# Minibinder variants against a Streptomyces peptide carrier protein

The target is a peptide carrier protein from Streptomyces.

Target sequence: MSVPASVPASVPSAGPAAAQHTEHSVESLSGWLADRIALYLKRSPAEIVPSVPLAEYGLDSVAALSLCGDIEEDFDLVLEPTVAWDYPTVDALAGHLVEELRALARDAR

Starting binder, the first reference: SRQEQLRKQEQIIKEIVSAWIEAEEAGEFGYENVKKLLYSLYEKQKGNLSEDVRKKFLKIIEVFLEHFKKDLEAEASQ

Structure prediction before any mutation:
Amino acid sequence: MSVPASVPASVPSAGPAAAQHTEHSVESLSGWLADRIALYLKRSPAEIVPSVPLAEYGLDSVAALSLCGDIEEDFDLVLEPTVAWDYPTVDALAGHLVEELRALARDAR
Amino acid sequence: SRQEQLRKQEQIIKEIVSAWIEAEEAGEFGYENVKKLLYSLYEKQKGNLSEDVRKKFLKIIEVFLEHFKKDLEAEASQ
Repeated sequence: MSVPASVPASVPSAGPAAAQHTEHSVESLSGWLADRIALYLKRSPAEIVPSVPLAEYGLDSVAALSLCGDIEEDFDLVLEPTVAWDYPTVDALAGHLVEELRALARDAR
Repeated sequence: SRQEQLRKQEQIIKEIVSAWIEAEEAGEFGYENVKKLLYSLYEKQKGNLSEDVRKKFLKIIEVFLEHFKKDLEAEASQ
């Protein structure tokens, strides 16, 4: 994760956060989530399979709550604190975040 | 006020996580000790919080404790 940031293909998790999230997809958010979750688990992001429940990787309640806070900070969202349990896979959570970000972009006009 | 709500929830989450990490490192992570710790944290701050933020603080504590109890039961029994 401490690799140089100038990568043409995938840059969301390494670069400045705010401007790069104006056009979001489930795929881009899944990558961001996998990076973040891998840090909590001390694993490679490639080991995080988007369809596998996070609890199967041993993600505990502290990490799940921390993830909620990280998402709110990086994306300027207001979320229920239960989101990592309500959407317990990277795919499910990424999909929910896309919906929240689209709603936020509509309000920003 | 959306920006302000976001900032307050982040702070609450960070404080809860920090308190938990300190308790875990000290080996004092039983359910009752963590519960007392989190509500004590709330009590110290509630006077500085709006009603909406106080409700969020308590909700986050409740959510965390519910799942923390399940974590402990899963680890201990099987």

All structures and outcomes here are computed predictions, with no assay behind them.

## 1. Positions 6 and 16

Mutating binder leucine 6 to arginine and isoleucine 16 to lysine is predicted to impair binding. Both sit on helix 1, where Leu6 rests against target Glu72, Asp76, Leu77 and Val78, and Ile16 meets target Leu65. Charged side chains probably replace that packing poorly, though the variant has no reliable pose to inspect.

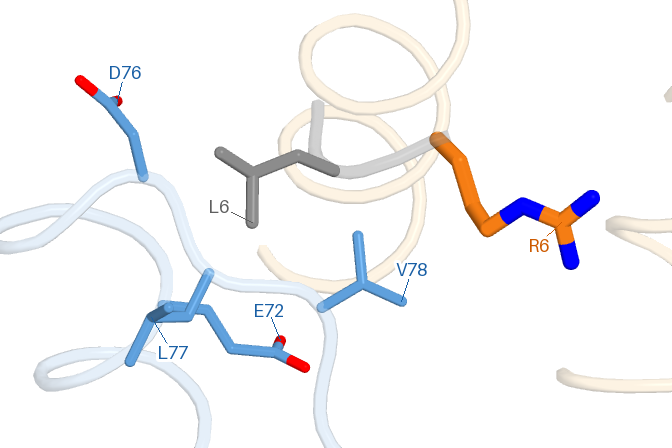
Leucine 6 (gray) to arginine (orange), overlaid on the reference pose, with target Glu72, Asp76, Leu77 and Val78 in blue. Each close-up shows one of several predicted models, with close polar atoms joined by dashes; only those that persist from model to model count as bonds in the text.

## 2. Positions 13 and 60

With isoleucine 13 to valine and isoleucine 60 to asparagine, the variant comes out behind in the prediction. Both isoleucines contact target Leu65, and Ile60, on helix 3, also reaches Pro81. The new placement is uncertain, but shortening one side chain and making the other polar plausibly leaves this hydrophobic patch less well covered.

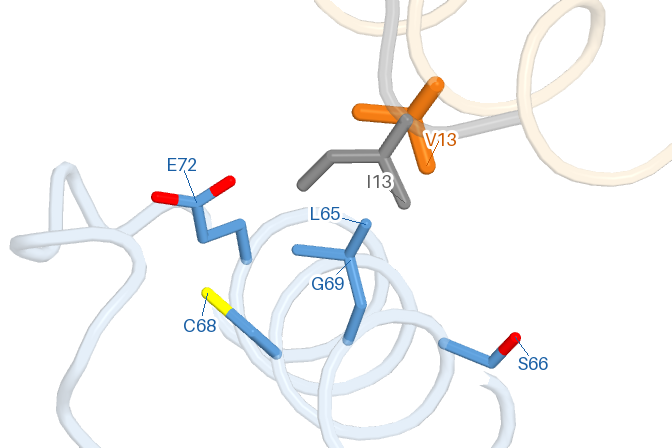
Isoleucine 13 to valine, overlaid on the reference pose, near target Leu65, Cys68 and Gly69.

## 3. Position 9

Glutamine 9 to isoleucine gives a poorer predicted binder. In the reference, this helix 1 glutamine hydrogen bonds to target Glu72 and the backbone of Leu79. An isoleucine side chain cannot make those bonds, which may explain the loss, although no dependable pose emerges.

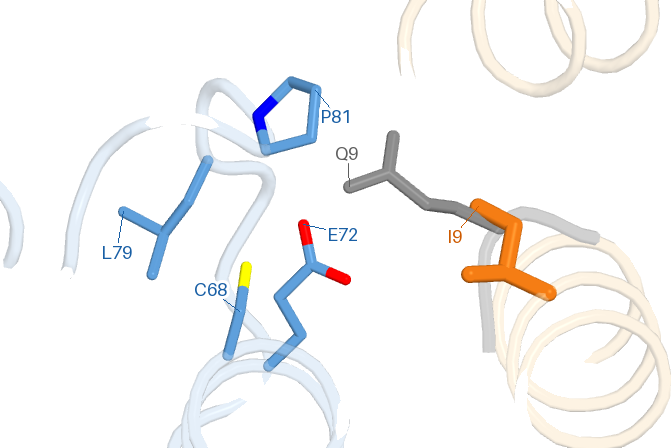
Glutamine 9 to isoleucine, with target Cys68, Glu72, Leu79 and Pro81.

## 4. Positions 10 and 20

Together, glutamate 10 to valine and tryptophan 20 to isoleucine are predicted to boost binding greatly. Binder Glu10 holds a negative charge near target Glu73, whereas Val10 packs against Glu72 and Glu73 without one. Further along helix 1, Ile20 only grazes target Val62, which Trp20 leans on.

Relief of repulsion is a likely explanation, but the mutations are not tested separately. Binder Val17 also shifts from target Val62 to Leu65, and binder Gln9 loses its hydrogen bonds in this model. This variant becomes the reference.

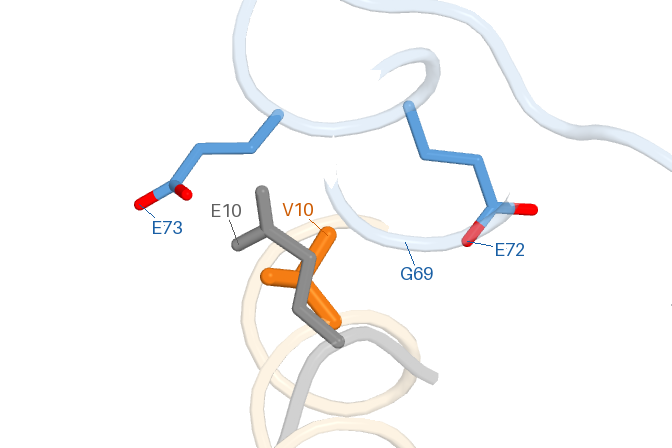
Glutamate 10 to valine, beside target Gly69, Glu72 and Glu73.

## 5. Position 56

Lysine 56 to methionine is expected to hurt badly. Lys56, on helix 3, only brushes target Leu79, and the variant cannot be placed reliably, so these contacts explain little. Later models show the lysine hydrogen bonding to the Leu79 backbone, which methionine's side chain could not do.

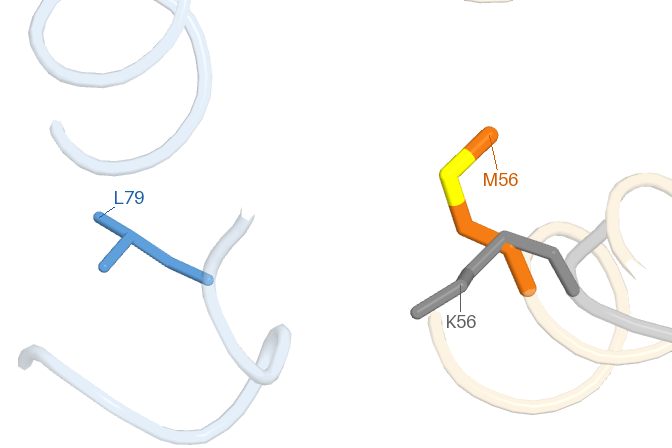
Lysine 56 to methionine, overlaid on the reference pose, with target Leu79.

## 6. Positions 5 and 59

Glutamine 5 to tyrosine plus lysine 59 to arginine comes out ahead in the prediction. On helix 1, Gln5 has no consistent partner, while Tyr5 lies against target Val78. On helix 3, Arg59 keeps the lysine's contact with target Pro81 and adds a salt bridge to Glu80. Either addition could be responsible, and both carry forward into the new reference.

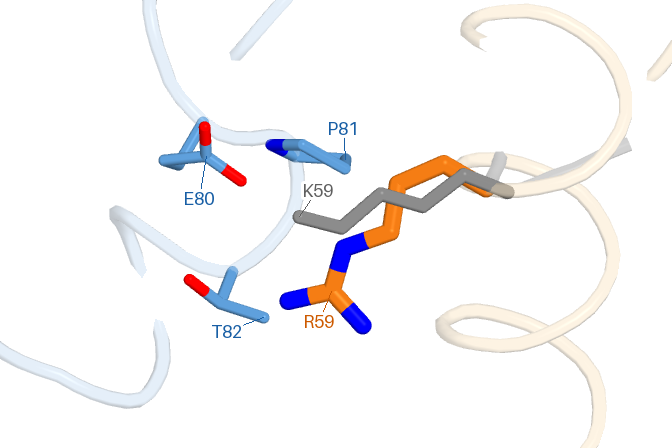
Lysine 59 to arginine, with target Glu80, Pro81 and Thr82.

## 7. Positions 64 and 67

Changing phenylalanine 64 to arginine and histidine 67 to methionine is predicted to diminish binding sharply. Both are on helix 3: Phe64 covers target Ser61, Val62 and Leu65, while His67 packs against and hydrogen bonds to target Trp85. No trustworthy pose results. Putting a charge on a largely nonpolar patch and removing the histidine ring could both contribute.

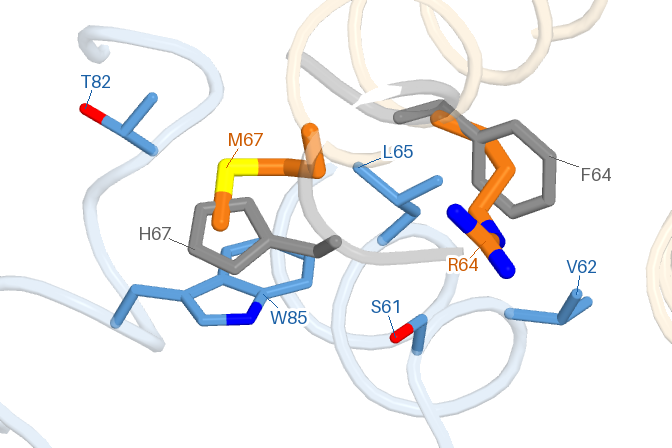
Phenylalanine 64 to arginine and histidine 67 to methionine, with target Ser61, Val62, Leu65 and Trp85.

## 8. Position 59

Arginine 59 to glutamate leaves predicted binding about level. The salt bridge with target Glu80 gives way to a like-charge pairing, but packing on Pro81 survives. Binder Gln9 also replaces Lys56 in bonding to the target's Leu79 backbone. The salt bridge therefore seems dispensable. The reference keeps Arg59.

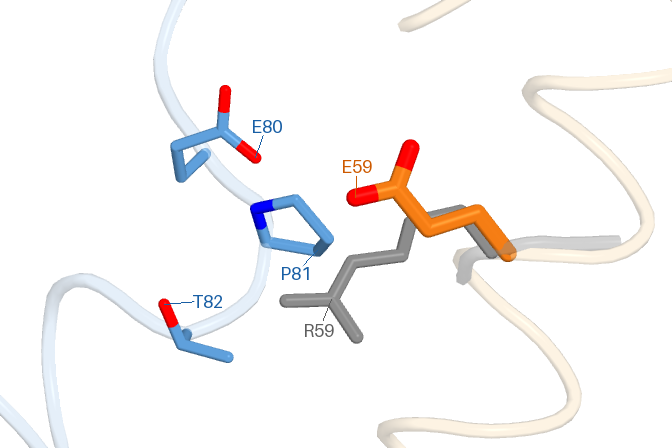
Arginine 59 to glutamate, beside target Glu80, Pro81 and Thr82.

## 9. Positions 68 and 71

Phenylalanine 68 to histidine with aspartate 71 to tyrosine makes a far poorer predicted binder. Late in helix 3, Asp71 hydrogen bonds to both the side chain and backbone of target Ser61, whereas Tyr71 finds no stable contact. Backbone bonds from binder positions 67 and 68 to that serine also disappear. A compact carboxylate probably suits this site better than a bulky ring, though neither mutation is isolated.

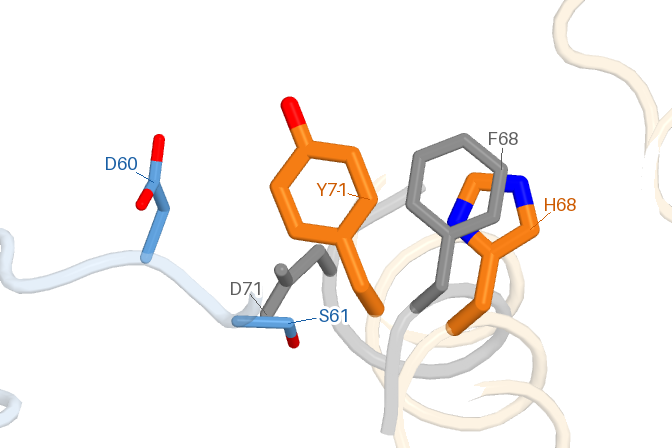
Aspartate 71 to tyrosine and phenylalanine 68 to histidine, with target Asp60 and Ser61.

## 10. Position 9

On the current reference, glutamine 9 to isoleucine is predicted to improve binding. Gln9, here modelled bonding to target Glu72, becomes a residue that hardly reaches it, and binder His67 and Phe68 lose their backbone bonds to target Ser61. These contacts do not explain the gain.

The same mutation falls behind in variant 3, so its effect evidently depends on the surrounding sequence, perhaps including neighbouring Val10. Ile9 joins the reference.

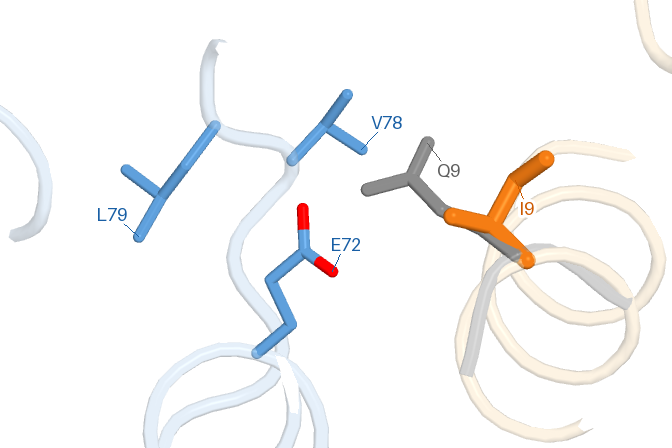
Glutamine 9 to isoleucine, with target Glu72, Val78 and Leu79.

## 11. Positions 64 and 67

Phenylalanine 64 to asparagine and histidine 67 to methionine put the variant far behind in the prediction. The binder adopts a different pose, with Asn64 hydrogen bonding to target Ser61 and Met67 skimming target Leu59 and Ser61. The new bond apparently cannot make up for these positions' lost packing on Val62, Leu65 and Trp85.

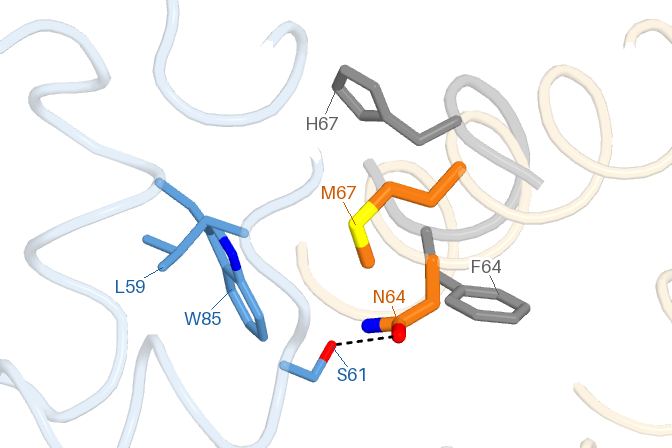
Phenylalanine 64 to asparagine and histidine 67 to methionine, with the reference overlaid on the new pose, near target Leu59, Ser61 and Trp85.

## 12. Positions 10 and 17

Valine 10 to aspartate, paired with valine 17 to lysine, is expected to hurt severely. Asp10 brings negative charge close to target Asp70 and Glu73, and binder Lys14 loses its salt bridge to the latter. Lys17 contacts target Val62 in place of Leu65 and Ser66. Repulsion at position 10 would fit variant 4, but the new lysine may share the blame.

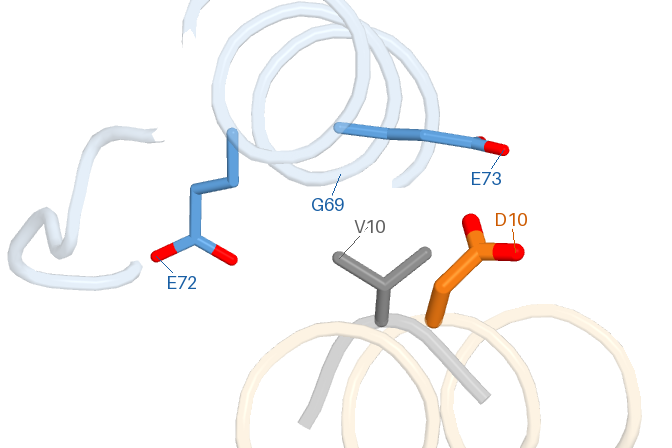
Valine 10 to aspartate, with target Gly69, Glu72 and Glu73.

## 13. Positions 63 and 64

Valine 63 to histidine and phenylalanine 64 to methionine are predicted to impair binding heavily. Val63, on helix 3, nestles among target Pro81, Thr82 and Trp85, while His63 retains only Thr82. Met64 keeps the phenylalanine's partners. That points tentatively to the larger, more polar histidine as the poor fit.

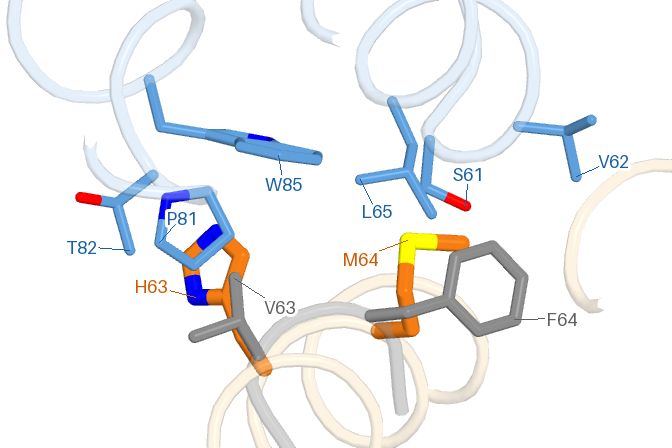
Valine 63 to histidine and phenylalanine 64 to methionine, with target Leu65, Pro81, Thr82 and Trp85.

## 14. Positions 14 and 64

Lysine 14 to arginine with phenylalanine 64 to valine makes little difference to predicted binding. Arg14, on helix 1, keeps the salt bridge to target Glu73 and adds one to Asp70. Val64 holds only target Leu65, but binder Val17 and Ile20 now pack against target Val62. These gains may offset the missing ring. The reference is unchanged.

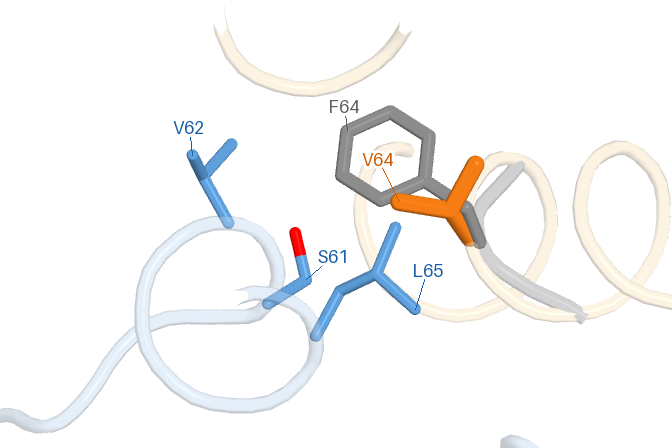
Phenylalanine 64 to valine, with target Ser61, Val62 and Leu65.

## 15. Position 67

Histidine 67 to valine alone yields a much poorer predicted binder. Val67 still packs against target Trp85 and also touches Ser61, but the hydrogen bond to the tryptophan is gone. Nonpolar contact thus seems insufficient here: histidine's bonding ability, its flat ring or both probably matter.

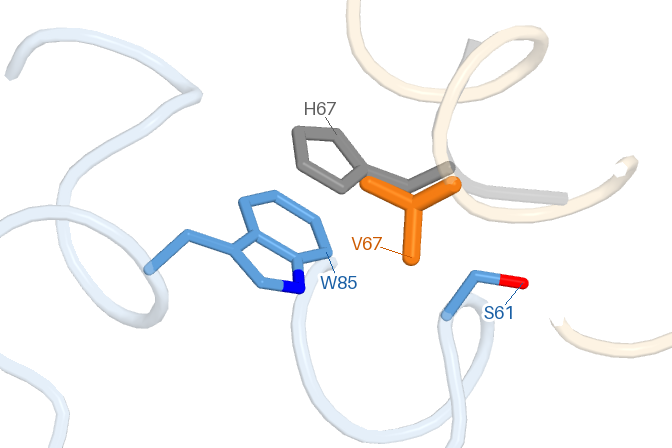
Histidine 67 to valine, with target Ser61 and Trp85.

## 16. Positions 60 and 68

Mutating isoleucine 60 to tryptophan and phenylalanine 68 to arginine is predicted to diminish binding greatly. Trp60 keeps target Leu65 and Pro81 and adds Cys68, while position 68 stays peripheral. However, binder Arg2 loses its salt bridge to target Asp76, and binder Leu6 loses target Glu72. The bulky indole may push helix 1 away, although an effect of Arg68 cannot be excluded.

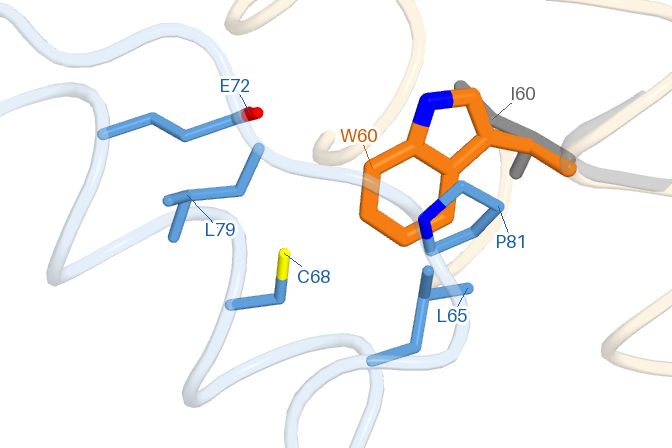
Isoleucine 60 to tryptophan, among target Leu65, Cys68, Leu79 and Pro81.

## 17. Positions 20 and 68

Isoleucine 20 to leucine plus phenylalanine 68 to histidine roughly ties in the prediction. Leu20 makes fuller contact with target Val62, while binder Phe64 loses target Leu65. His68, like the phenylalanine, scarcely meets target Ser61. Its tolerance here suggests that losing Asp71 is the main problem in variant 9, though the backgrounds differ. Neither mutation is kept.

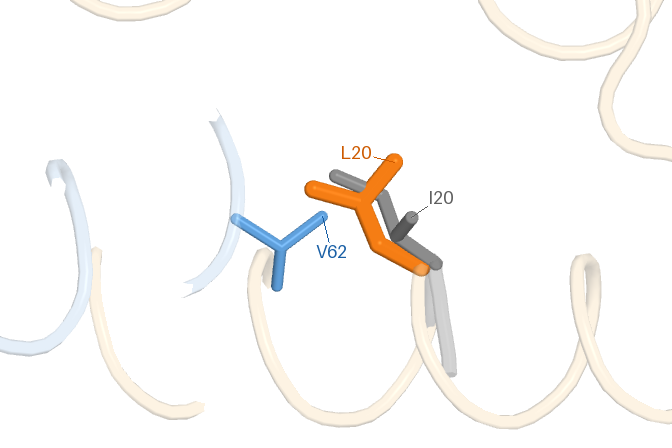
Isoleucine 20 to leucine, with the reference overlaid on the new pose, beside target Val62.

## 18. Position 10

Valine 10 to isoleucine is expected to be about neutral. Both pack against target Glu72 and Glu73, so either branched, uncharged side chain seems to serve, and the extra carbon adds no new partner. Val10 stays.

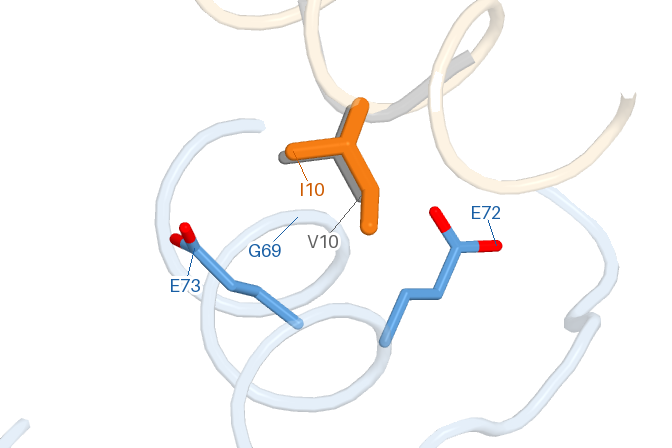
Valine 10 to isoleucine, with target Gly69, Glu72 and Glu73.

## The best design and what the target wants

Variant 10 is the best overall, a far better predicted binder than the start. It carries glutamine 5 to tyrosine, glutamine 9 to isoleucine, glutamate 10 to valine, tryptophan 20 to isoleucine and lysine 59 to arginine.

Final sequence: SRQEYLRKIVQIIKEIVSAIIEAEEAGEFGYENVKKLLYSLYEKQKGNLSEDVRKKFLRIIEVFLEHFKKDLEAEASQ

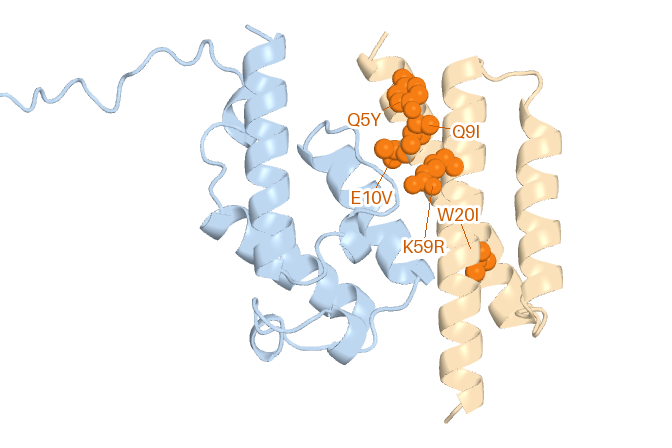
The final complex, with the target pale blue, the binder pale orange and side chains that differ from the start as orange spheres.

The predictions favor a hydrophobic face across helices 1 and 3, with binder Ile13, Ile16, Val17, Ile60 and Phe64 around target Leu65. Beside it, binder Tyr5 and Leu6 cover target Val78, and a compact Val63 fits against target Pro81, Thr82 and Trp85. Variants bringing charged or strongly polar residues into this face, or tryptophan at 60, fare poorly, though all involve paired mutations.

Near the target's acidic Glu72 and Glu73, the predictions favor valine or isoleucine at binder position 10 and a positive residue at 14, and they argue against an acid at 10. Isoleucine at 9 is favored only in the later background.

Among polar residues, they favor keeping binder His67 against target Trp85, Lys56 near target Leu79 and, less directly, Asp71 at target Ser61. Binder positions 20 and 68, and the charge at 59, appear more forgiving.